# Shaping a nanobody against a HIT domain protein

A phenylalanine sat on a loop of our target, flanked by a valine and a histidine. The target was a HIT domain-containing protein from an Actinomycetes bacterium, possibly one domain of a larger chain.

Target: MLAREGEHVAKGDGFVAIRDINPQADVHLLVLPERHVDTFRDVSAFTPDESSRMLAFIADTARQAGLEDYRVIVNAGAGAGQTVFHLHWHILGWTGGDAPGMVGV

Starting nanobody: QVQLVESGGGLVQPGGSLRLSCAASGFTISDAGMGWYRQAPGKQRELVARFLSPDSTSYADSVKGRFTISGDNAKNTVYLQMNSLKPEDTAVYYCNALLLWRRGGWSLQEYWGQGTQVTVSS

In silico complex, binder last:
């Protein structure tokens, strides 16, 4: 049995940031709500306040990670590349140059 | 403790069918992102199919229309139905699980099975 664990990077206000176990950028973080929501298609499960706090947490997480320029990606459903059935946003940063055009998240 | 045990591999003629099973223990498959990967000799391991729920699955282009991934929550087992098999499907097939674990903090956990050999001979 093989297991890999993410590192708890930030937590607050109902959200958590962890490191991706298979990073696709120099900095690759995942932001997710602590409560379970399956996919981005389920946005009606968010109150406007929760939606606002999630977006603020994503931006704050990137800033605390030292990123000035970064990419934020959400994949909705297996066909779009979602691999964990819990809503999460990818934060991707490149410290050695400009971001590539495409990433495999 | 988490385990994934694959079964159902074997030798089959081109055009034949096999059903692979991945029996999971230590977690409930409905809490995970489940997948099948394969690795042919001298090649990198590649994703074959992904299962998040009965309504959210995906397939590699090379197997679309021939392979079907499914889950049986009562048996805590994921299946890969492989039809119209070709020699190029010959590989070791691995079950994979991705879990969000919440013990002592949040972490992402990845587990692999031992693999099961599929050989399509012509």
């Amino acid at each position: 049995m093989l297991a890999r664990e993410g590192e708890h990077v930030a937590k607050g206000d109902g959200f958590v940031a962890i490191r991706d176990i298979n990073p696709q950028a120099d900095v690759h973080l995942l932001v997710l709500p602590e409560r379970h929501v399956d996919t981005f298609r389920d946005v009606s499960a968010f109150t406007p306040d929760e939606s606002s706090r999630m977006l603020a947490f994503i931006a704050d997480t990137a800033r605390q990670a030292g990123l000035e320029d970064y990419r934020v990606i959400v994949n909705a459903g297996a066909g779009a590349g979602q691999t964990v059935f819990h809503l999460h946003w990818h934060i991707l940063g490149w410290t050695g140059g400009d971001a590539p055009g495409m990433v495999g998240v | 403790q988490v385990q994934l045990v694959e079964s159902g591999g074997g030798l089959v003629q081109p055009g034949g069918s096999l059903r692979l099973s991945c029996a999971a223990s230590g977690f409930t498959i409905s809490d995970a992102g489940m997948g099948w990967y394969r690795q042919a000799p001298g090649k990198q391991r590649e994703l074959v199919a992904r299962f998040l729920s009965p309504d959210s699955t995906s397939y590699a282009d090379s197997v679309k229309g021939r392979f079907t991934i499914s889950g049986d929550n009562a048996k805590n087992t994921v299946y890969l139905q492989m039809n119209s098999l070709k020699p190029e499907d010959t590989a070791v097939y691995y079950c994979n699980a991705l879990l969000l674990w919440r013990r002592g903090g949040w972490s992402l956990q990845e587990y692999w099975g031992q693999g099961t050999q599929v050989t399509v001979s012509s």

Every structure and outcome here was predicted, and none was tested experimentally. Numbering runs sequentially along each chain, without an antibody scheme.

At the outset, the binder's CDR2 lay against the target's Ala78, Gln82, Thr83 and that phenylalanine, Phe85, while CDR3 reached across Ile21, Leu32 and His86. Each design made swaps in the binder, working from the running best.

## Thr57Leu/Leu100Asn/Glu110Asp

Thr57Leu/Leu100Asn/Glu110Asp was predicted to be deleterious, so the start remained the running best. The nanobody adopted a different pose. Its Leu100 had rested against target Leu32 and His86, whereas Asn100 hydrogen-bonded to the backbone of Arg19 and Ile21. Binder position 110 moved from target Ile21 to Val84 and His86, and Leu57 found no lasting partner. Losing a hydrophobic anchor may have prompted the rearrangement.

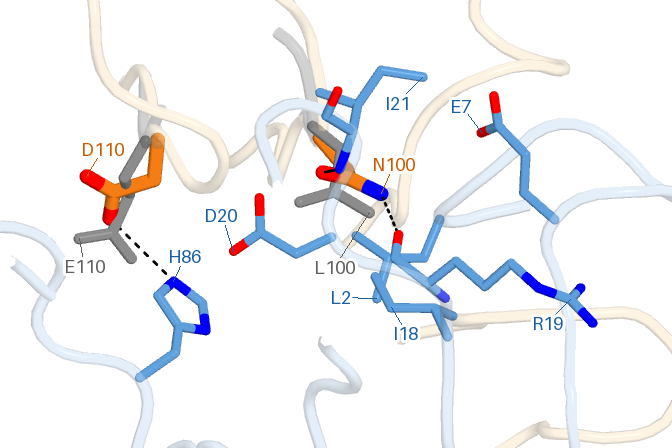
Leu100Asn/Glu110Asp near target Arg19, Ile21 and His86, with the old binder overlaid on the new pose, old side chains gray, new ones orange and target residues blue. In every panel, a dashed line is a polar contact in that particular model; some don't hold up in repeat predictions, and the text doesn't count them.

## Arg50Tyr/Leu98Ile/Tyr111Arg

The prediction for Arg50Tyr/Leu98Ile/Tyr111Arg was strongly deleterious. Binder Arg50 and Leu98 had both met target Thr83, while the binder's Tyr111 lay against target Met1 and Ala3. The variant could not be placed reliably, leaving no new contacts to interpret.

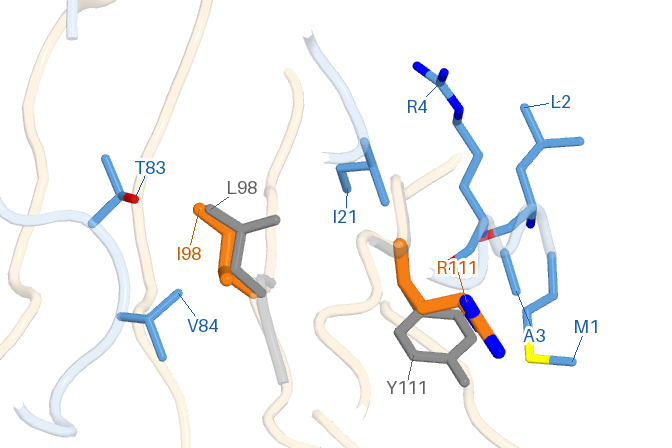
Leu98Ile/Tyr111Arg overlaid on the earlier pose, near target Met1, Ala3, Thr83 and Val84.

## Ser53Met/Ser107Tyr/Tyr111Ile

Ser53Met/Ser107Tyr/Tyr111Ile was also predicted to be highly deleterious. The binder's two serines had touched target Phe85 and Glu5, respectively. Larger side chains may not have fitted there, but the pose was too uncertain to tell.

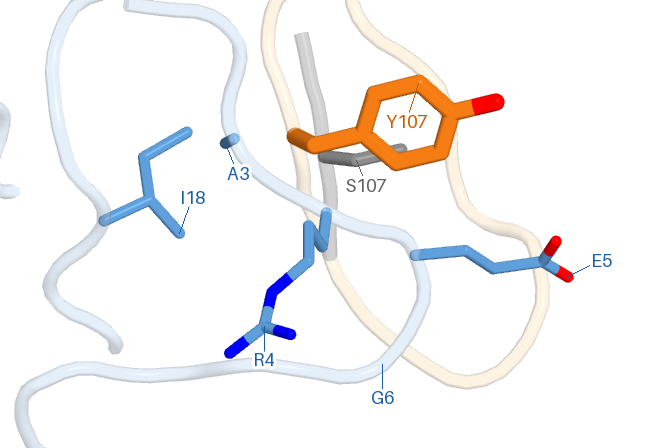
Ser107Tyr beside target Arg4, Glu5 and Gly6.

## Ser56Asn/Leu98Ile

Ser56Asn/Leu98Ile was predicted to be beneficial and became the running best. Binder Asn56 kept serine's hydrogen bond to the backbone of target Ala78 and, with its longer reach, also touched Gly77 and Phe85. Ile98 preserved the binder's contact with target Thr83 and Val84, while binder Glu110 gained a hydrogen bond to target Asn22. Adding contacts around an existing bond plausibly helped, though neither swap was tested alone.

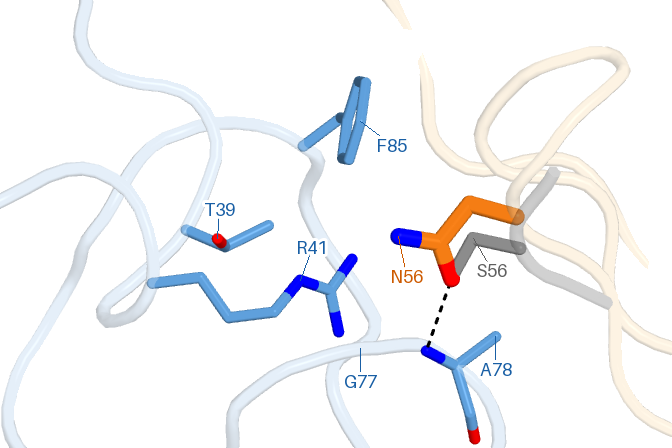
Ser56Asn beside target Gly77, Ala78 and Phe85.

## Leu52Ile/Leu108Ile

For Leu52Ile/Leu108Ile, the predicted effect was strongly deleterious. Binder position 52 lost target Gln82, and the recently gained contacts with Phe85 and Asn22 disappeared, even as binder Ile108 added target Ile18 and Val84. Isoleucine branches closer to the backbone than leucine, a shape that may have suited position 52 poorly.

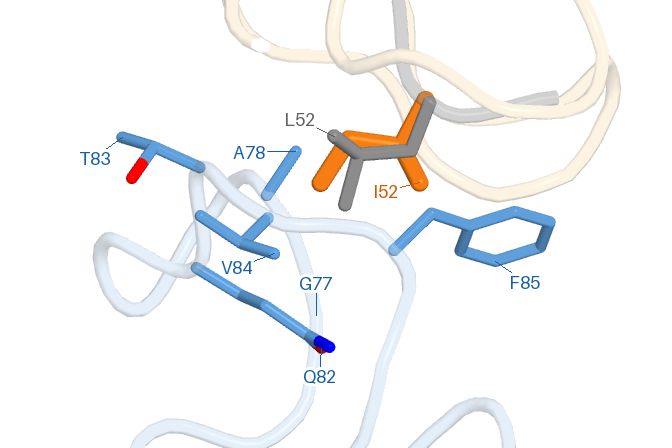
Leu52Ile among target Ala78, Gln82, Thr83 and Phe85.

## Arg103Gly/Gly105Glu/Tyr111Val

Arg103Gly/Gly105Glu/Tyr111Val came out as beneficial in the prediction, and all three swaps were carried forward. Binder Glu105 leaned on target His8, which glycine had only grazed, and binder Leu108 picked up target Ile18 and Val84. Positions 103 and 111 had no persistent contact before or after, and some packing was lost elsewhere, so the contacts explained the gain only partly.

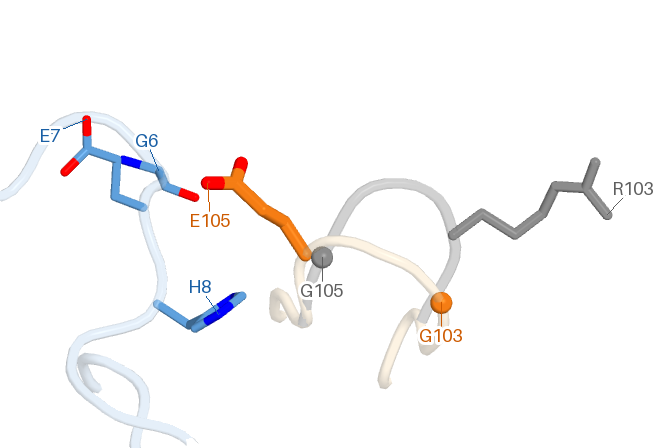
Gly105Glu/Arg103Gly with target Gly6, Glu7 and His8.

## Ile98Leu/Arg102Val/Glu105Gly

Ile98Leu/Arg102Val/Glu105Gly was predicted to be markedly deleterious. The pose shifted, binder position 105 lost target His8, and binder Leu108 left target Ile18. Leu98 still met target Thr83, while Val102 lost arginine's faint contacts. Undoing two retained swaps may have unsettled CDR3.

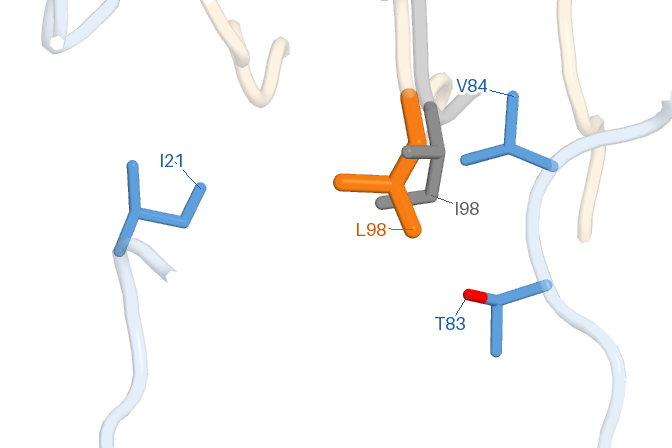
Ile98Leu near target Ile21, Thr83 and Val84.

## Glu105Leu/Leu108Ile

Glu105Leu/Leu108Ile was predicted to be neutral, leaving the running best in place. Binder Leu105 spread over target Gly6, Glu7 and His8, while binder Ile108 gave up target Val84, so gains and losses may have cancelled. Because Leu108Ile was tolerated here, Leu52Ile became the likelier cause of their earlier joint setback.

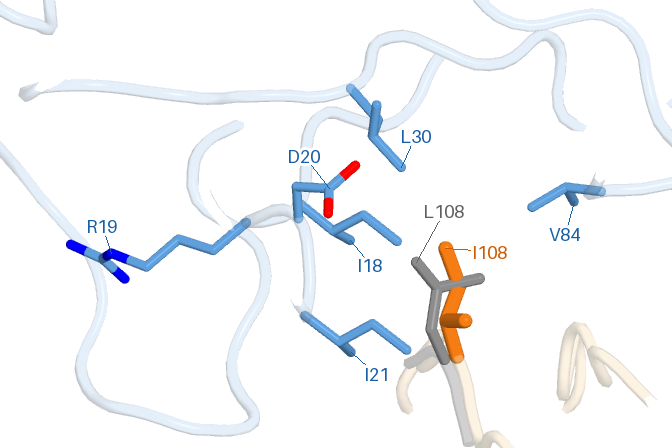
Leu108Ile among target Ile18, Ile21 and Val84.

## Gly33Glu/Leu52Gly/Ser53Asn

With Gly33Glu/Leu52Gly/Ser53Asn, the prediction was severely deleterious, and no trustworthy pose emerged. Binder Leu52 had bridged target Ala78, Gln82, Thr83 and Phe85. Glycine probably left a gap there, although the other swaps also altered the surface facing Phe85.

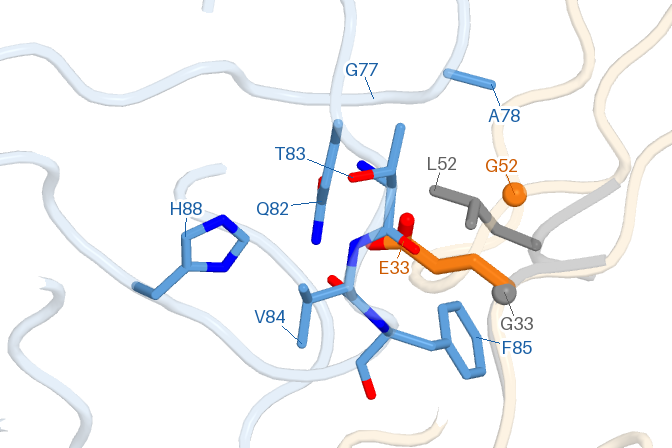
Leu52Gly/Gly33Glu overlaid on the earlier pose, near target Ala78, Thr83 and Phe85.

## Leu52Val/Leu100Met/Glu105Ile

Leu52Val/Leu100Met/Glu105Ile was likewise predicted to be strongly deleterious. Valine shortened the binder's reach toward target Phe85, and flexible methionine replaced the leucine facing target Leu32, Val84 and His86. Both patches may have suffered, but the new placement was uncertain.

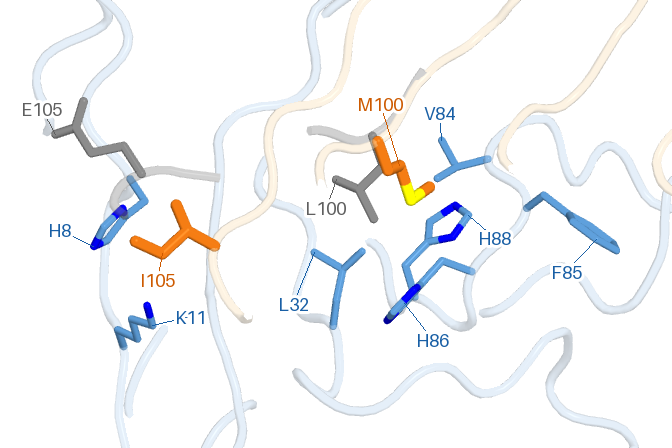
Leu100Met/Glu105Ile overlaid on the earlier pose, near target His8, Leu32 and His86.

## Gly33Tyr/Glu110Ser

Gly33Tyr/Glu110Ser had a large deleterious effect in the prediction. Binder Gly33 had skimmed target Thr83 and Phe85; in a different pose, the tyrosine met His36 and hydrogen-bonded to the Glu34 backbone. Binder Ser110 landed on target Val84. Perhaps the original arrangement had no room for the ring.

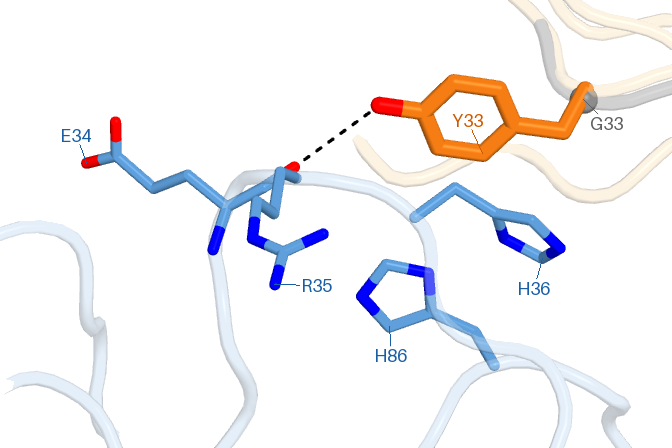
Gly33Tyr near target Glu34 and His36, with the old binder overlaid on the new pose.

## Leu100Asn/Trp106Tyr

Leu100Asn/Trp106Tyr was predicted to be highly deleterious and gave no dependable pose. Binder Leu100 and Trp106 had together covered target Leu32 and His86, with the tryptophan extending to Val16 and Glu34. A polar amide and a smaller ring probably covered this patch less well.

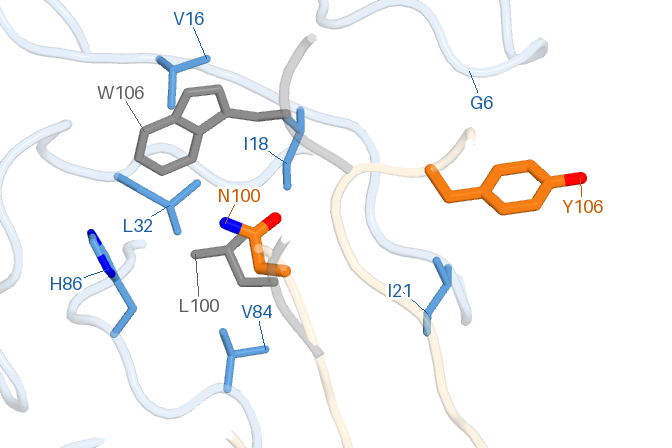
Trp106Tyr/Leu100Asn overlaid on the earlier pose, near target Val16, Leu32 and His86.

## Leu52Gln/Glu110Tyr

The predicted outcome of Leu52Gln/Glu110Tyr was strongly deleterious. Binder Gln52 hydrogen-bonded to the backbone of target Phe85 but abandoned Ala78, Gln82 and Thr83. The pose shifted, and binder Asn56 lost its bond to target Ala78. Tyr110 settled against target Ile21 and Asn22, apparently without making up the loss.

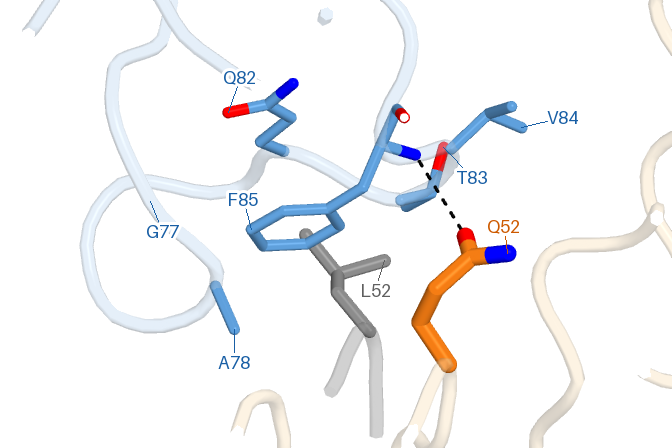
Leu52Gln among target Ala78, Gln82, Thr83 and Phe85.

## Thr57Met/Gly104Arg/Leu108Ala

Thr57Met/Gly104Arg/Leu108Ala was predicted to be severely deleterious. Binder positions 57 and 104 had only brushed the target, whereas Leu108 had lain against its Ile18, Ile21 and Val84. Alanine may have been too small there, though no reliable pose was available to check.

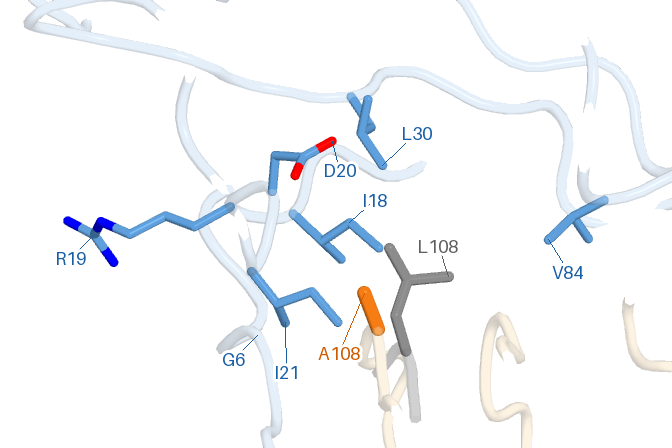
Leu108Ala near target Ile18, Ile21 and Val84.

## Leu52Tyr/Ser58Met/Leu108Met

For Leu52Tyr/Ser58Met/Leu108Met, the prediction was again strongly deleterious. In a shifted pose, binder Tyr52 bonded to the backbone of target Gln82, but positions 56 and 58 both lost their hydrogen bonds to target Ala78. Methionine lacks serine's hydroxyl, which plausibly contributed. Binder Met108 kept target Ile21 but exchanged Ile18 and Val84 for Asp20.

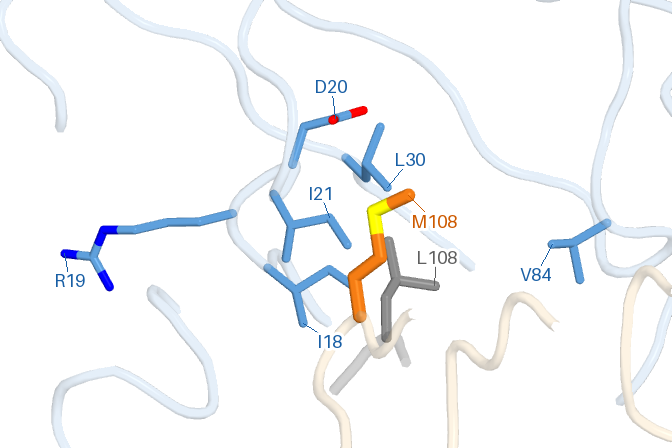
Leu108Met near target Ile18, Asp20 and Ile21.

## Ser30Asp/Arg50Asn/Gly103Leu

Ser30Asp/Arg50Asn/Gly103Leu was predicted to be highly deleterious, with the placement left unresolved. Of these binder residues, only Arg50 had made substantial contact, lying along target Ala78 and Thr83. Asparagine may have been unable to reproduce that long, flexible reach.

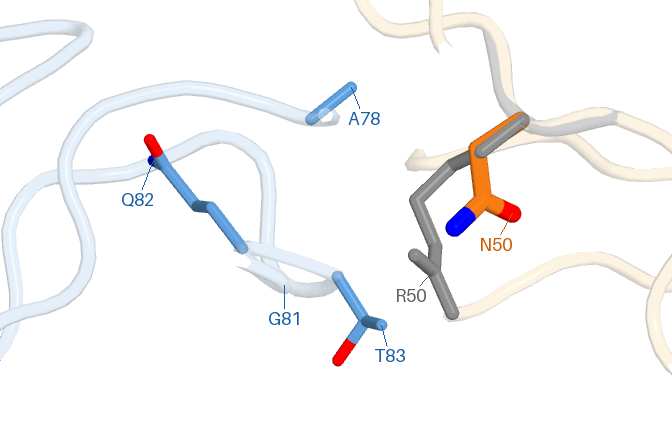
Arg50Asn overlaid on the earlier pose, near target Ala78 and Thr83.

## Ser30Thr/Arg102Tyr/Leu108Asn

Ser30Thr/Arg102Tyr/Leu108Asn was predicted to be beneficial and took over as the running best. Where leucine had offered only packing, binder Asn108 hydrogen-bonded to the backbone of target Ile21 while touching Ile21 and Leu30. Binder Leu52, Asn56 and Leu100 gained target Val84, Phe85 and His88, respectively, although Glu105 left target His8. Neither Thr30 nor Tyr102 consistently met the target, making the new bond a plausible but unisolated cause.

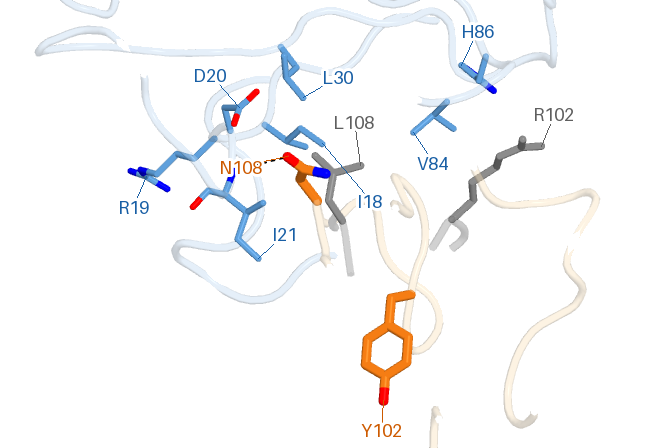
Leu108Asn/Arg102Tyr with target Ile21, Leu30 and His86.

## The overall best and what the target favored

That design was the overall best, far ahead of the start and with a confidently predicted interface. It carried Ser30Thr/Ser56Asn/Leu98Ile/Arg102Tyr/Arg103Gly/Gly105Glu/Leu108Asn/Tyr111Val.

Final nanobody: QVQLVESGGGLVQPGGSLRLSCAASGFTITDAGMGWYRQAPGKQRELVARFLSPDNTSYADSVKGRFTISGDNAKNTVYLQMNSLKPEDTAVYYCNAILLWYGGEWSNQEVWGQGTQVTVSS

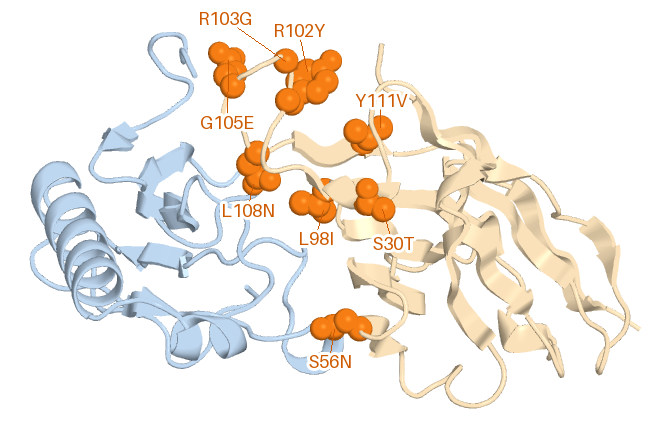
The final complex, with the target pale blue, the binder pale orange and side chains that differ from the start as orange spheres.

So what did the predictions favor? First came well-fitted hydrophobic side chains: binder Leu52 against target Ala78 and the Gln82–Phe85 loop, Ile98 against Thr83 and Val84, and Leu100 and Trp106 around Leu32. The binder's long Arg50 supported the contact with target Thr83.

They also favored compact polar side chains that reached the target's backbone, with binder Asn56 and Ser58 bonding to Ala78, and Asn108 to Ile21. At the rim, binder Glu110 bonded to target Asn22, and Glu105 formed a salt bridge with target Arg4, albeit near the like-charged Glu7.

Since swaps always came in groups, the cautions remained inferences. The predictions argued against replacing binder Arg50, Leu52 or Leu100, shrinking Trp106, trimming position 108 to alanine, or adding bulk at Gly33, Ser53 or Ser58.